The binder covered a surface of a MoaD/ThiS family protein from Euzebya that runs from a short helix flanked by arginines, across hydrophobic strand residues, to the C-terminal tail. All structures and changes in binding were computed, not measured.

Target sequence: MASTTVRLPGVLRPAIGGVREVSVNGTTVREAVEDLCRQHPTLTVRLFDEDGHLRRHVLCVHNGATTRLDDELALADGDELAILPAVSGG

Starting 94-residue minibinder: SPPPFSLRAFLRALRQGDFEEIIDQGERLVRDGEAGRVSEAEIRRALLALLRALAKDPEYAELAHEYMGIAKTGEVSDLDLAEDIIAAVKATQQ

Computed backbone of the complex, before any changes:
Amino acid sequence: MASTTVRLPGVLRPAIGGVREVSVNGTTVREAVEDLCRQHPTLTVRLFDEDGHLRRHVLCVHNGATTRLDDELALADGDELAILPAVSGG
Amino acid sequence: SPPPFSLRAFLRALRQGDFEEIIDQGERLVRDGEAGRVSEAEIRRALLALLRALAKDPEYAELAHEYMGIAKTGEVSDLDLAEDIIAAVKATQQ
Repeated sequence: MASTTVRLPGVLRPAIGGVREVSVNGTTVREAVEDLCRQHPTLTVRLFDEDGHLRRHVLCVHNGATTRLDDELALADGDELAILPAVSGG
Repeated sequence: SPPPFSLRAFLRALRQGDFEEIIDQGERLVRDGEAGRVSEAEIRRALLALLRALAKDPEYAELAHEYMGIAKTGEVSDLDLAEDIIAAVKATQQ
């Protein structure tokens, strides 16, 4: 179990009281983003589709590398996580 | 420390498609805007110019149109929107 913060995009901040970062826990990056949504349930529909995949317009950056959270990426203490708008959905 | 944000330099970079300078000036905009050194009107001009320029680029057009819509609502500050866009561009250009 690792702890870090997730930096949130500006478009989501009004929905969660204006915070810029949320402290999260998880063994994987996906678990940490799911922890974010447990703490702020209004984010779930904003970040994930009904099938549990990140929405096409949402990107997660882990230590400078983009991920769709489809892989099992280990989370370590002090990792950098950010949620960003995706530039292209593919 | 980096020099202050320059709207003139930013607009020139947008016209030239100079993504390195767009990112550099965009980061200055966020820094200086958070410090209260850039007026709300100047932030708005920079944001709208950025979105209009990106709307012409097929890679960024969908994002730009989405953020134009959000900017019209007034529900999110212009500076927060600019930060999102610059971060997304930087992540794409790396």

The binder's fourth and fifth helices made most of the starting contacts. Its acidic residues faced target Arg7, Arg13 and Arg20, while largely nonpolar ones covered target Val11, Leu84, Pro85 and Val87. Each mutant carried swaps in the current lead, initially the starting binder, and was compared with that lead.

## Mutant 1

Glu62 to Trp, Glu83 to Gln and Thr92 to Ile came together. Glu62 had grazed target Arg56 and His57, Glu83 had formed salt bridges with target Arg7 and Arg20, and Thr92 had rested on target Val87. Predicted affinity decreased sharply. No reliable pose emerged; losing the charge at 83 may have contributed.

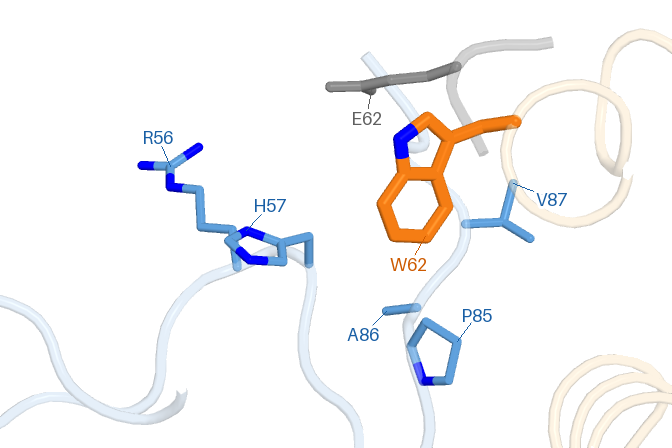
Glu62 to Trp (old side chain gray, new orange), with target Arg56, His57 and Pro85 to Val87 in blue. These views use one predicted model apiece and draw its polar contacts as dashes; the description keeps to bonds found in a majority of the models.

## Mutant 2

Glu34 to Lys and Glu83 to Lys reversed charges that had paired with target Arg20 and, for Glu83, Arg7. The mutant was predicted to bind far worse. It could not be placed with confidence, plausibly because the lysines repelled those arginines.

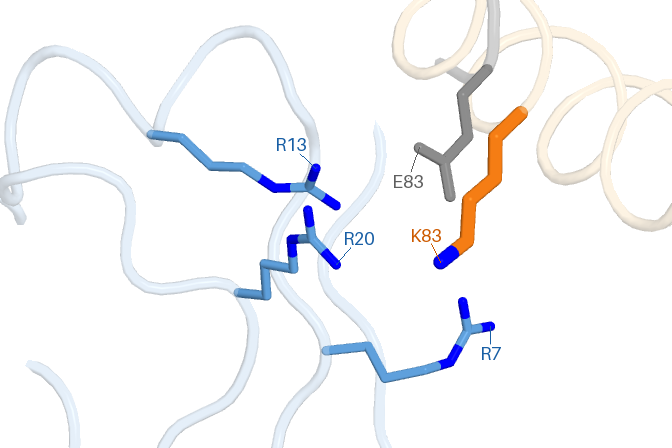
Glu83 to Lys, with target Arg7, Arg13 and Arg20.

## Mutant 3

Asp84 to Tyr replaced a fifth-helix residue that lay against target Pro9 and Pro85 and hydrogen-bonded to the backbone of Gly10 and Val11. This swap alone was predicted to impair binding severely, leaving no dependable pose. A small carboxylate suits the exposed amides at a helix's start, where a bulky ring probably could not fit.

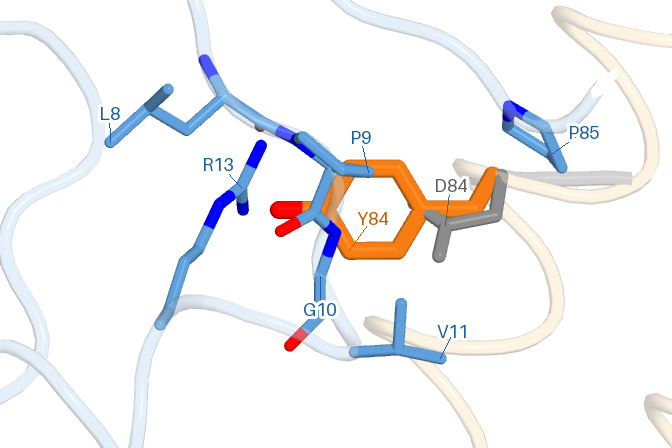
Asp84 to Tyr, laid onto the earlier design's pose, with target Pro9, Gly10, Val11 and Pro85.

## Mutant 4

The swaps were Tyr67 to Phe, Glu83 to Asp and Ala88 to Tyr. On the target, Tyr67 had covered Val11 and Pro85, Glu83 had paired with Arg7 and Arg20, and Ala88 had brushed Pro85 and Val87. The modelled interaction got weaker. Phe67 and Asp83 kept those partners and Tyr88 met Pro85, but binder Tyr60, Leu63 and Thr92 lost their contacts, suggesting that the ring at 88 displaced the target's tail.

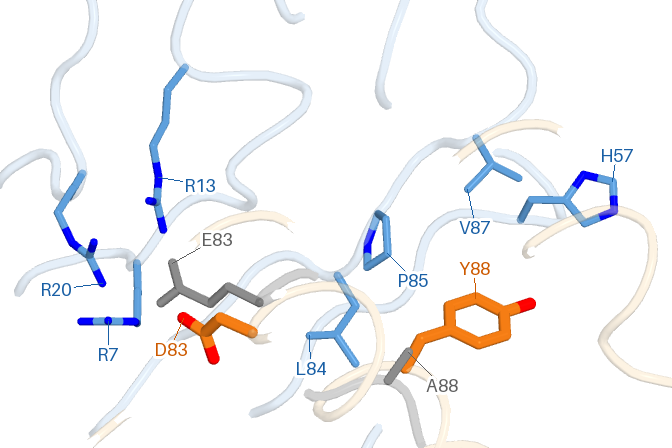
Glu83 to Asp and Ala88 to Tyr, with target Arg7, Arg20, Pro85 and Val87.

## Mutant 5

Leu63 to Tyr and Ala87 to Gln enlarged residues that sat against target Pro85 and Leu84, respectively. The pair was predicted to diminish binding. The pose was uncertain, so crowding at either site is only a guess.

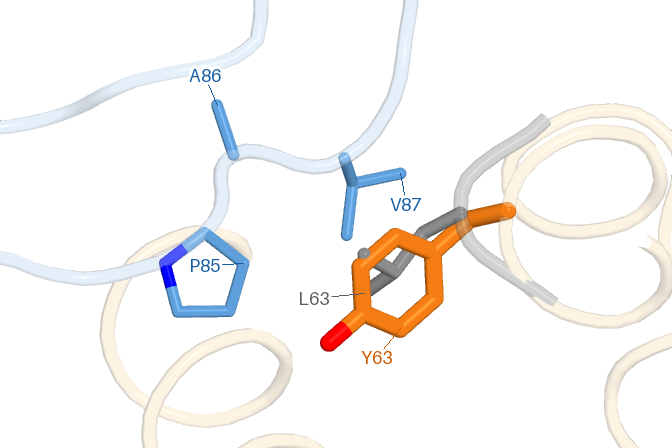
Leu63 to Tyr, with target Pro85, Ala86 and Val87.

## Mutant 6

Val76 to His changed a loop residue touching target Gly10, and Thr92 to Val changed one touching target Val87. Predicted affinity was essentially unchanged, and neither swap was kept. His76 hydrogen-bonded to the target's Val11 backbone and reached Pro14, while Val92 preserved the old contact. The cost of burying a polar ring may have offset the new bond.

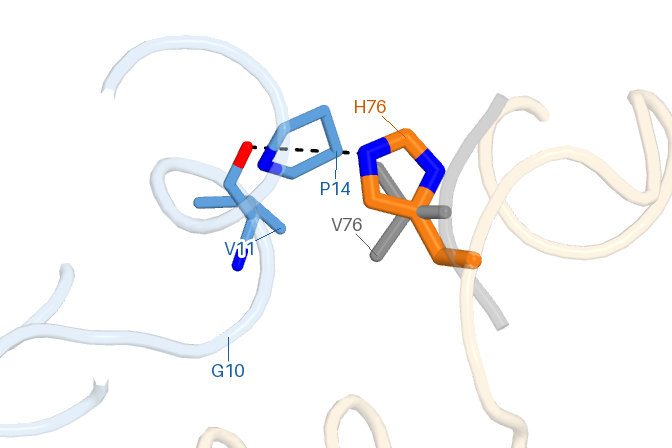
Val76 to His, with target Gly10, Val11 and Pro14.

## Mutant 7

Val76 to Ala, Asp84 to Val and Ala87 to Arg altered residues that had contacted, in turn, target Gly10, the Gly10 and Val11 backbone, and Leu84. The modelled interaction got much weaker, with no trustworthy pose. Valine cannot make aspartate's side-chain hydrogen bonds, a likely cause given mutant 3, though the other swaps could have contributed.

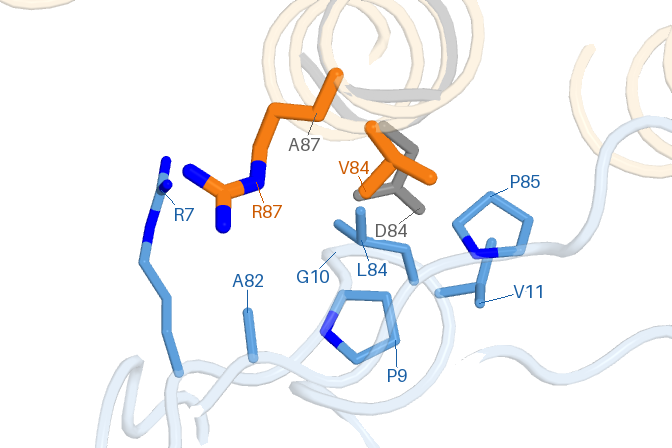
Asp84 to Val and Ala87 to Arg, laid onto the earlier design's pose, with target Gly10, Val11 and Leu84.

## Mutant 8

Glu66 to Tyr accompanied Ala88 to Tyr. Glu66 had no lasting target partner, and Ala88 had only skimmed target Pro85 and Val87. Predicted affinity decreased. No pose was convincing, but the parallel with mutant 4 suggests that tyrosine was too large for position 88.

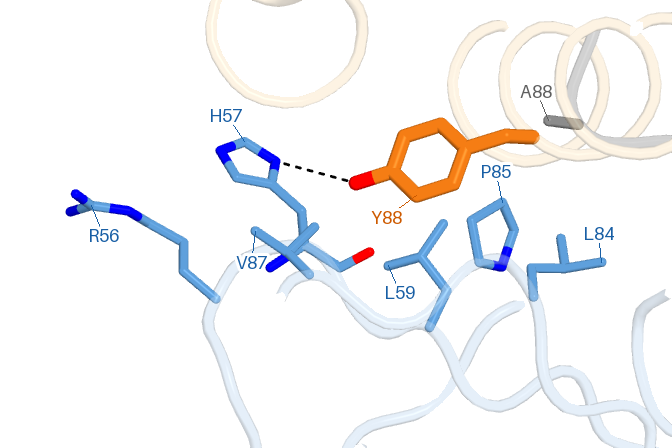
Ala88 to Tyr, with target His57, Leu59, Leu84, Pro85 and Val87.

## Mutant 9

Tyr67 to Val shortened the fourth-helix side chain spanning target Val11 and Pro85. The mutant was predicted to bind worse, and its placement was unclear. Valine probably lacked the reach to cover both residues, and it also favors helices less.

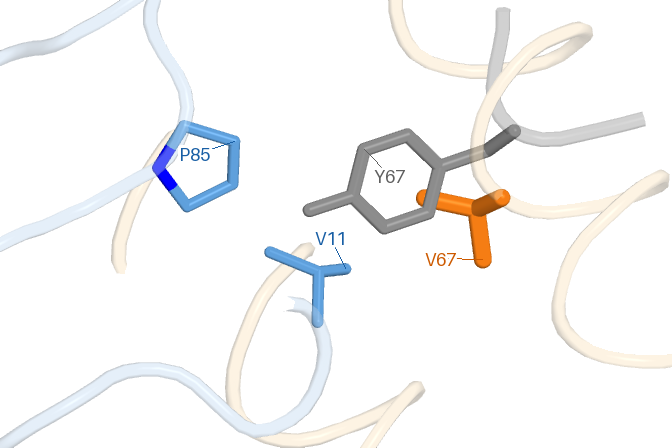
Tyr67 to Val, with target Val11 and Pro85.

## Mutant 10

Glu34 to Arg changed the second helix's salt-bridge partner for target Arg20. The swap was predicted to impair binding. Arg34 made no persistent target contact, consistent with like charges staying apart.

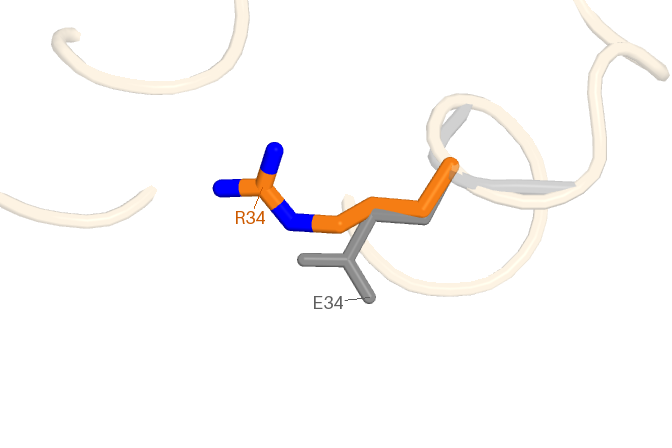
Glu34 to Arg, with the old binder laid onto the new pose and no target residue near enough to draw.

## Mutant 11

Ala91 to Val enlarged a residue late in the fifth helix that had just reached target Leu84. Predicted affinity increased, and this mutant became the current lead. Val91 lightly touched target Leu59, Val61, Thr66 and Leu84, so its extra methyl groups probably began to cover this mostly nonpolar patch.

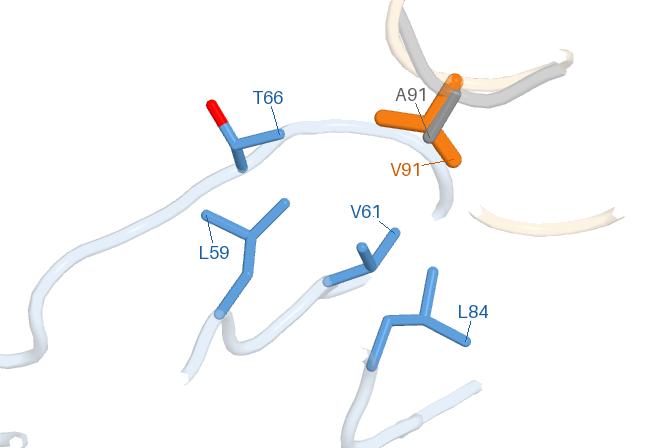
Ala91 to Val, with target Leu59, Val61, Thr66 and Leu84.

## Mutant 12

This mutant combined Glu34 to Asp, Glu59 to Arg and Tyr67 to Phe. On the target, Glu34 had paired with Arg20, Glu59 had grazed Val87 and Ser88, and Tyr67 had covered Val11 and Pro85. The combination was predicted to diminish binding. Asp34 scarcely reached Arg20, Arg59 stayed peripheral, and Phe67 kept its partners, while binder Leu63 left Pro85. Either lost contact might have mattered.

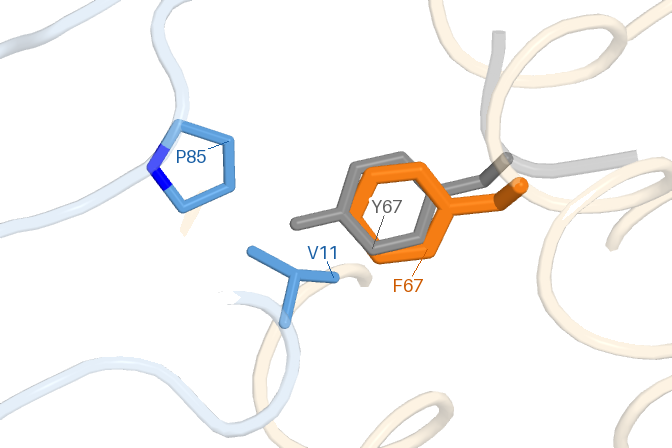
Tyr67 to Phe, with target Val11 and Pro85.

## Mutant 13

Glu62 to Ser replaced a residue without a regular target contact in the current lead, and Ala88 to Val one that brushed target Pro85 and Val87. Together they were predicted to boost binding, and both were carried forward. Val88 nestled against target Leu84 and Pro85. Binder Glu59 and Val91 settled onto target Val87 and Val61, respectively, although Thr92 lost its contact. A snugger fit at 88 is plausible, but that swap was not tested alone.

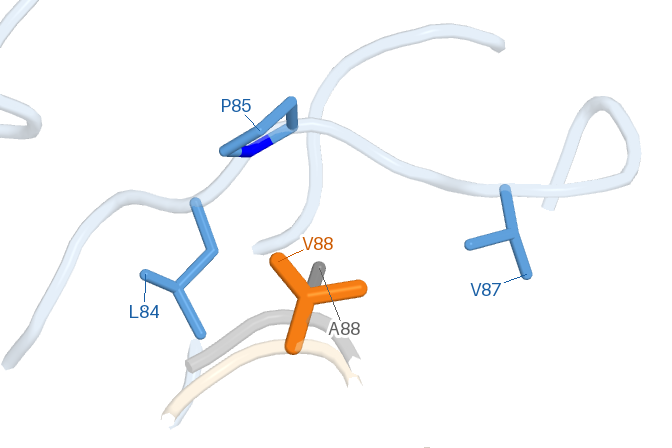
Ala88 to Val, with target Leu84, Pro85 and Val87.

## Mutant 14

Glu59 to Lys and Tyr60 to Arg changed residues lying on target Val87, while Ala87 to Gly removed a methyl from against target Leu84. The modelled interaction got weaker. Arg60 held its contact, but Lys59 and Gly87 loosened theirs. Binder Val91 gained target Thr66, yet Val88 left Leu84, and binder Gln94 lost a hydrogen bond to the target's Gly64 backbone. Poorer packing and a more flexible helix may both have counted.

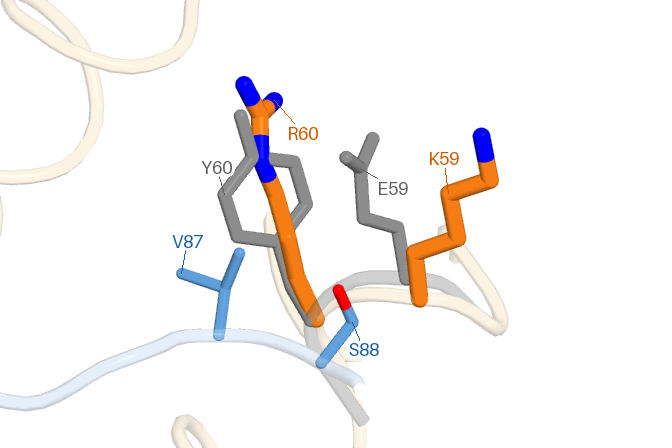
Glu59 to Lys and Tyr60 to Arg, with target Val87 and Ser88.

## Mutant 15

Glu34 to Asp, Lys56 to Arg and Val88 to Thr were made together. Glu34 had paired with target Arg20, Lys56 had no stable target contact, and Val88 had leaned on target Leu84 and Pro85. The mutant was predicted to bind better and became the current lead. Asp34 kept the salt bridge, Arg56 stayed unengaged, and binder Thr92 regained target Val87. Thr88, shaped like valine but bearing a hydroxyl, hydrogen-bonded to the Pro85 backbone, a possible but unisolated source of the gain.

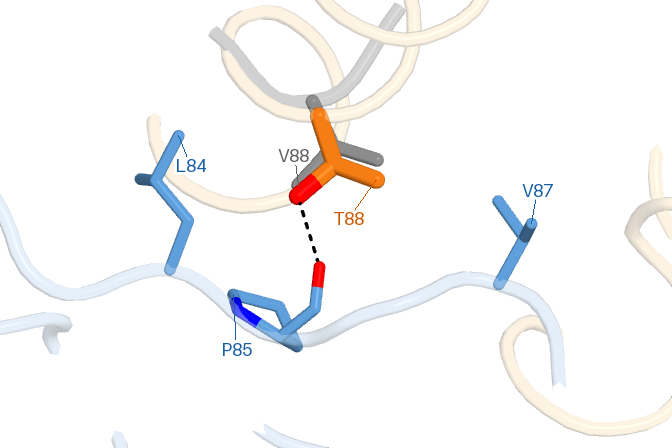
Val88 to Thr, with target Leu84, Pro85 and Val87.

## Mutant 16

Glu75 to Trp and Leu81 to Trp replaced residues that had faintly touched target Pro14 and Val11, respectively. Predicted affinity decreased steeply. Yet Trp75 lay against target Pro14, Gly17 and Gly18, Trp81 met target Gly10, and binder Val76 gained target Arg13. These added contacts do not explain the result.

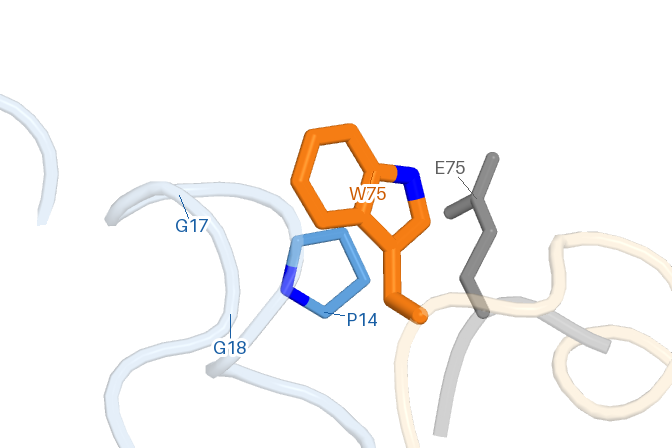
Glu75 to Trp, with the old binder laid onto the new pose, beside target Pro14, Gly17 and Gly18.

## The final design

Mutant 15 was the best overall and was predicted to bind far better than the start. It carried Glu34 to Asp, Lys56 to Arg, Glu62 to Ser, Ala88 to Thr and Ala91 to Val.

Final sequence: SPPPFSLRAFLRALRQGDFEEIIDQGERLVRDGDAGRVSEAEIRRALLALLRALARDPEYASLAHEYMGIAKTGEVSDLDLAEDIIATVKVTQQ

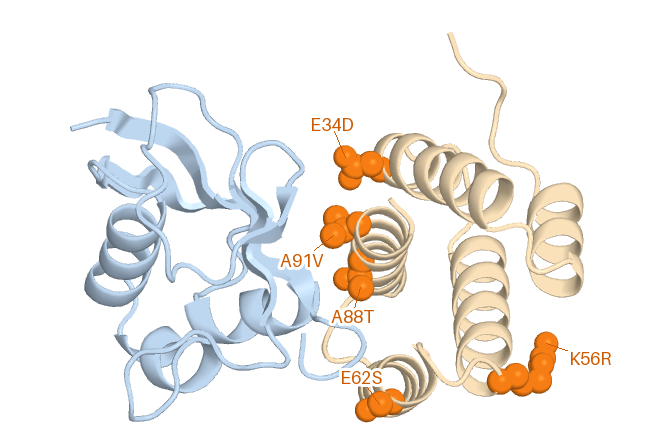
The final complex, with the target pale blue, the binder pale orange and side chains that differ from the start as orange spheres.

## What this target wants

The predictions favored binder Asp84 against the target's Gly10 and Val11 backbone, and acids at binder positions 34 and 83 facing the arginines, alongside the untested Asp80. They also favored keeping binder Tyr67 across target Val11 and Pro85, with Tyr60, Leu63 and Ala87 covering the target stretch from Leu84 to Val87.

Predicted gains came with small branched side chains: valine at binder 91 over the strand patch and, in combined swaps, valine or threonine at 88 beside target Pro85. The predictions disfavored positive charges facing the arginines, replacing Asp84 and shrinking Tyr67. Mutants with large aromatics at binder 62, 63, 66, 75, 81 or 88 were also predicted to bind worse, although none of those swaps was tested alone.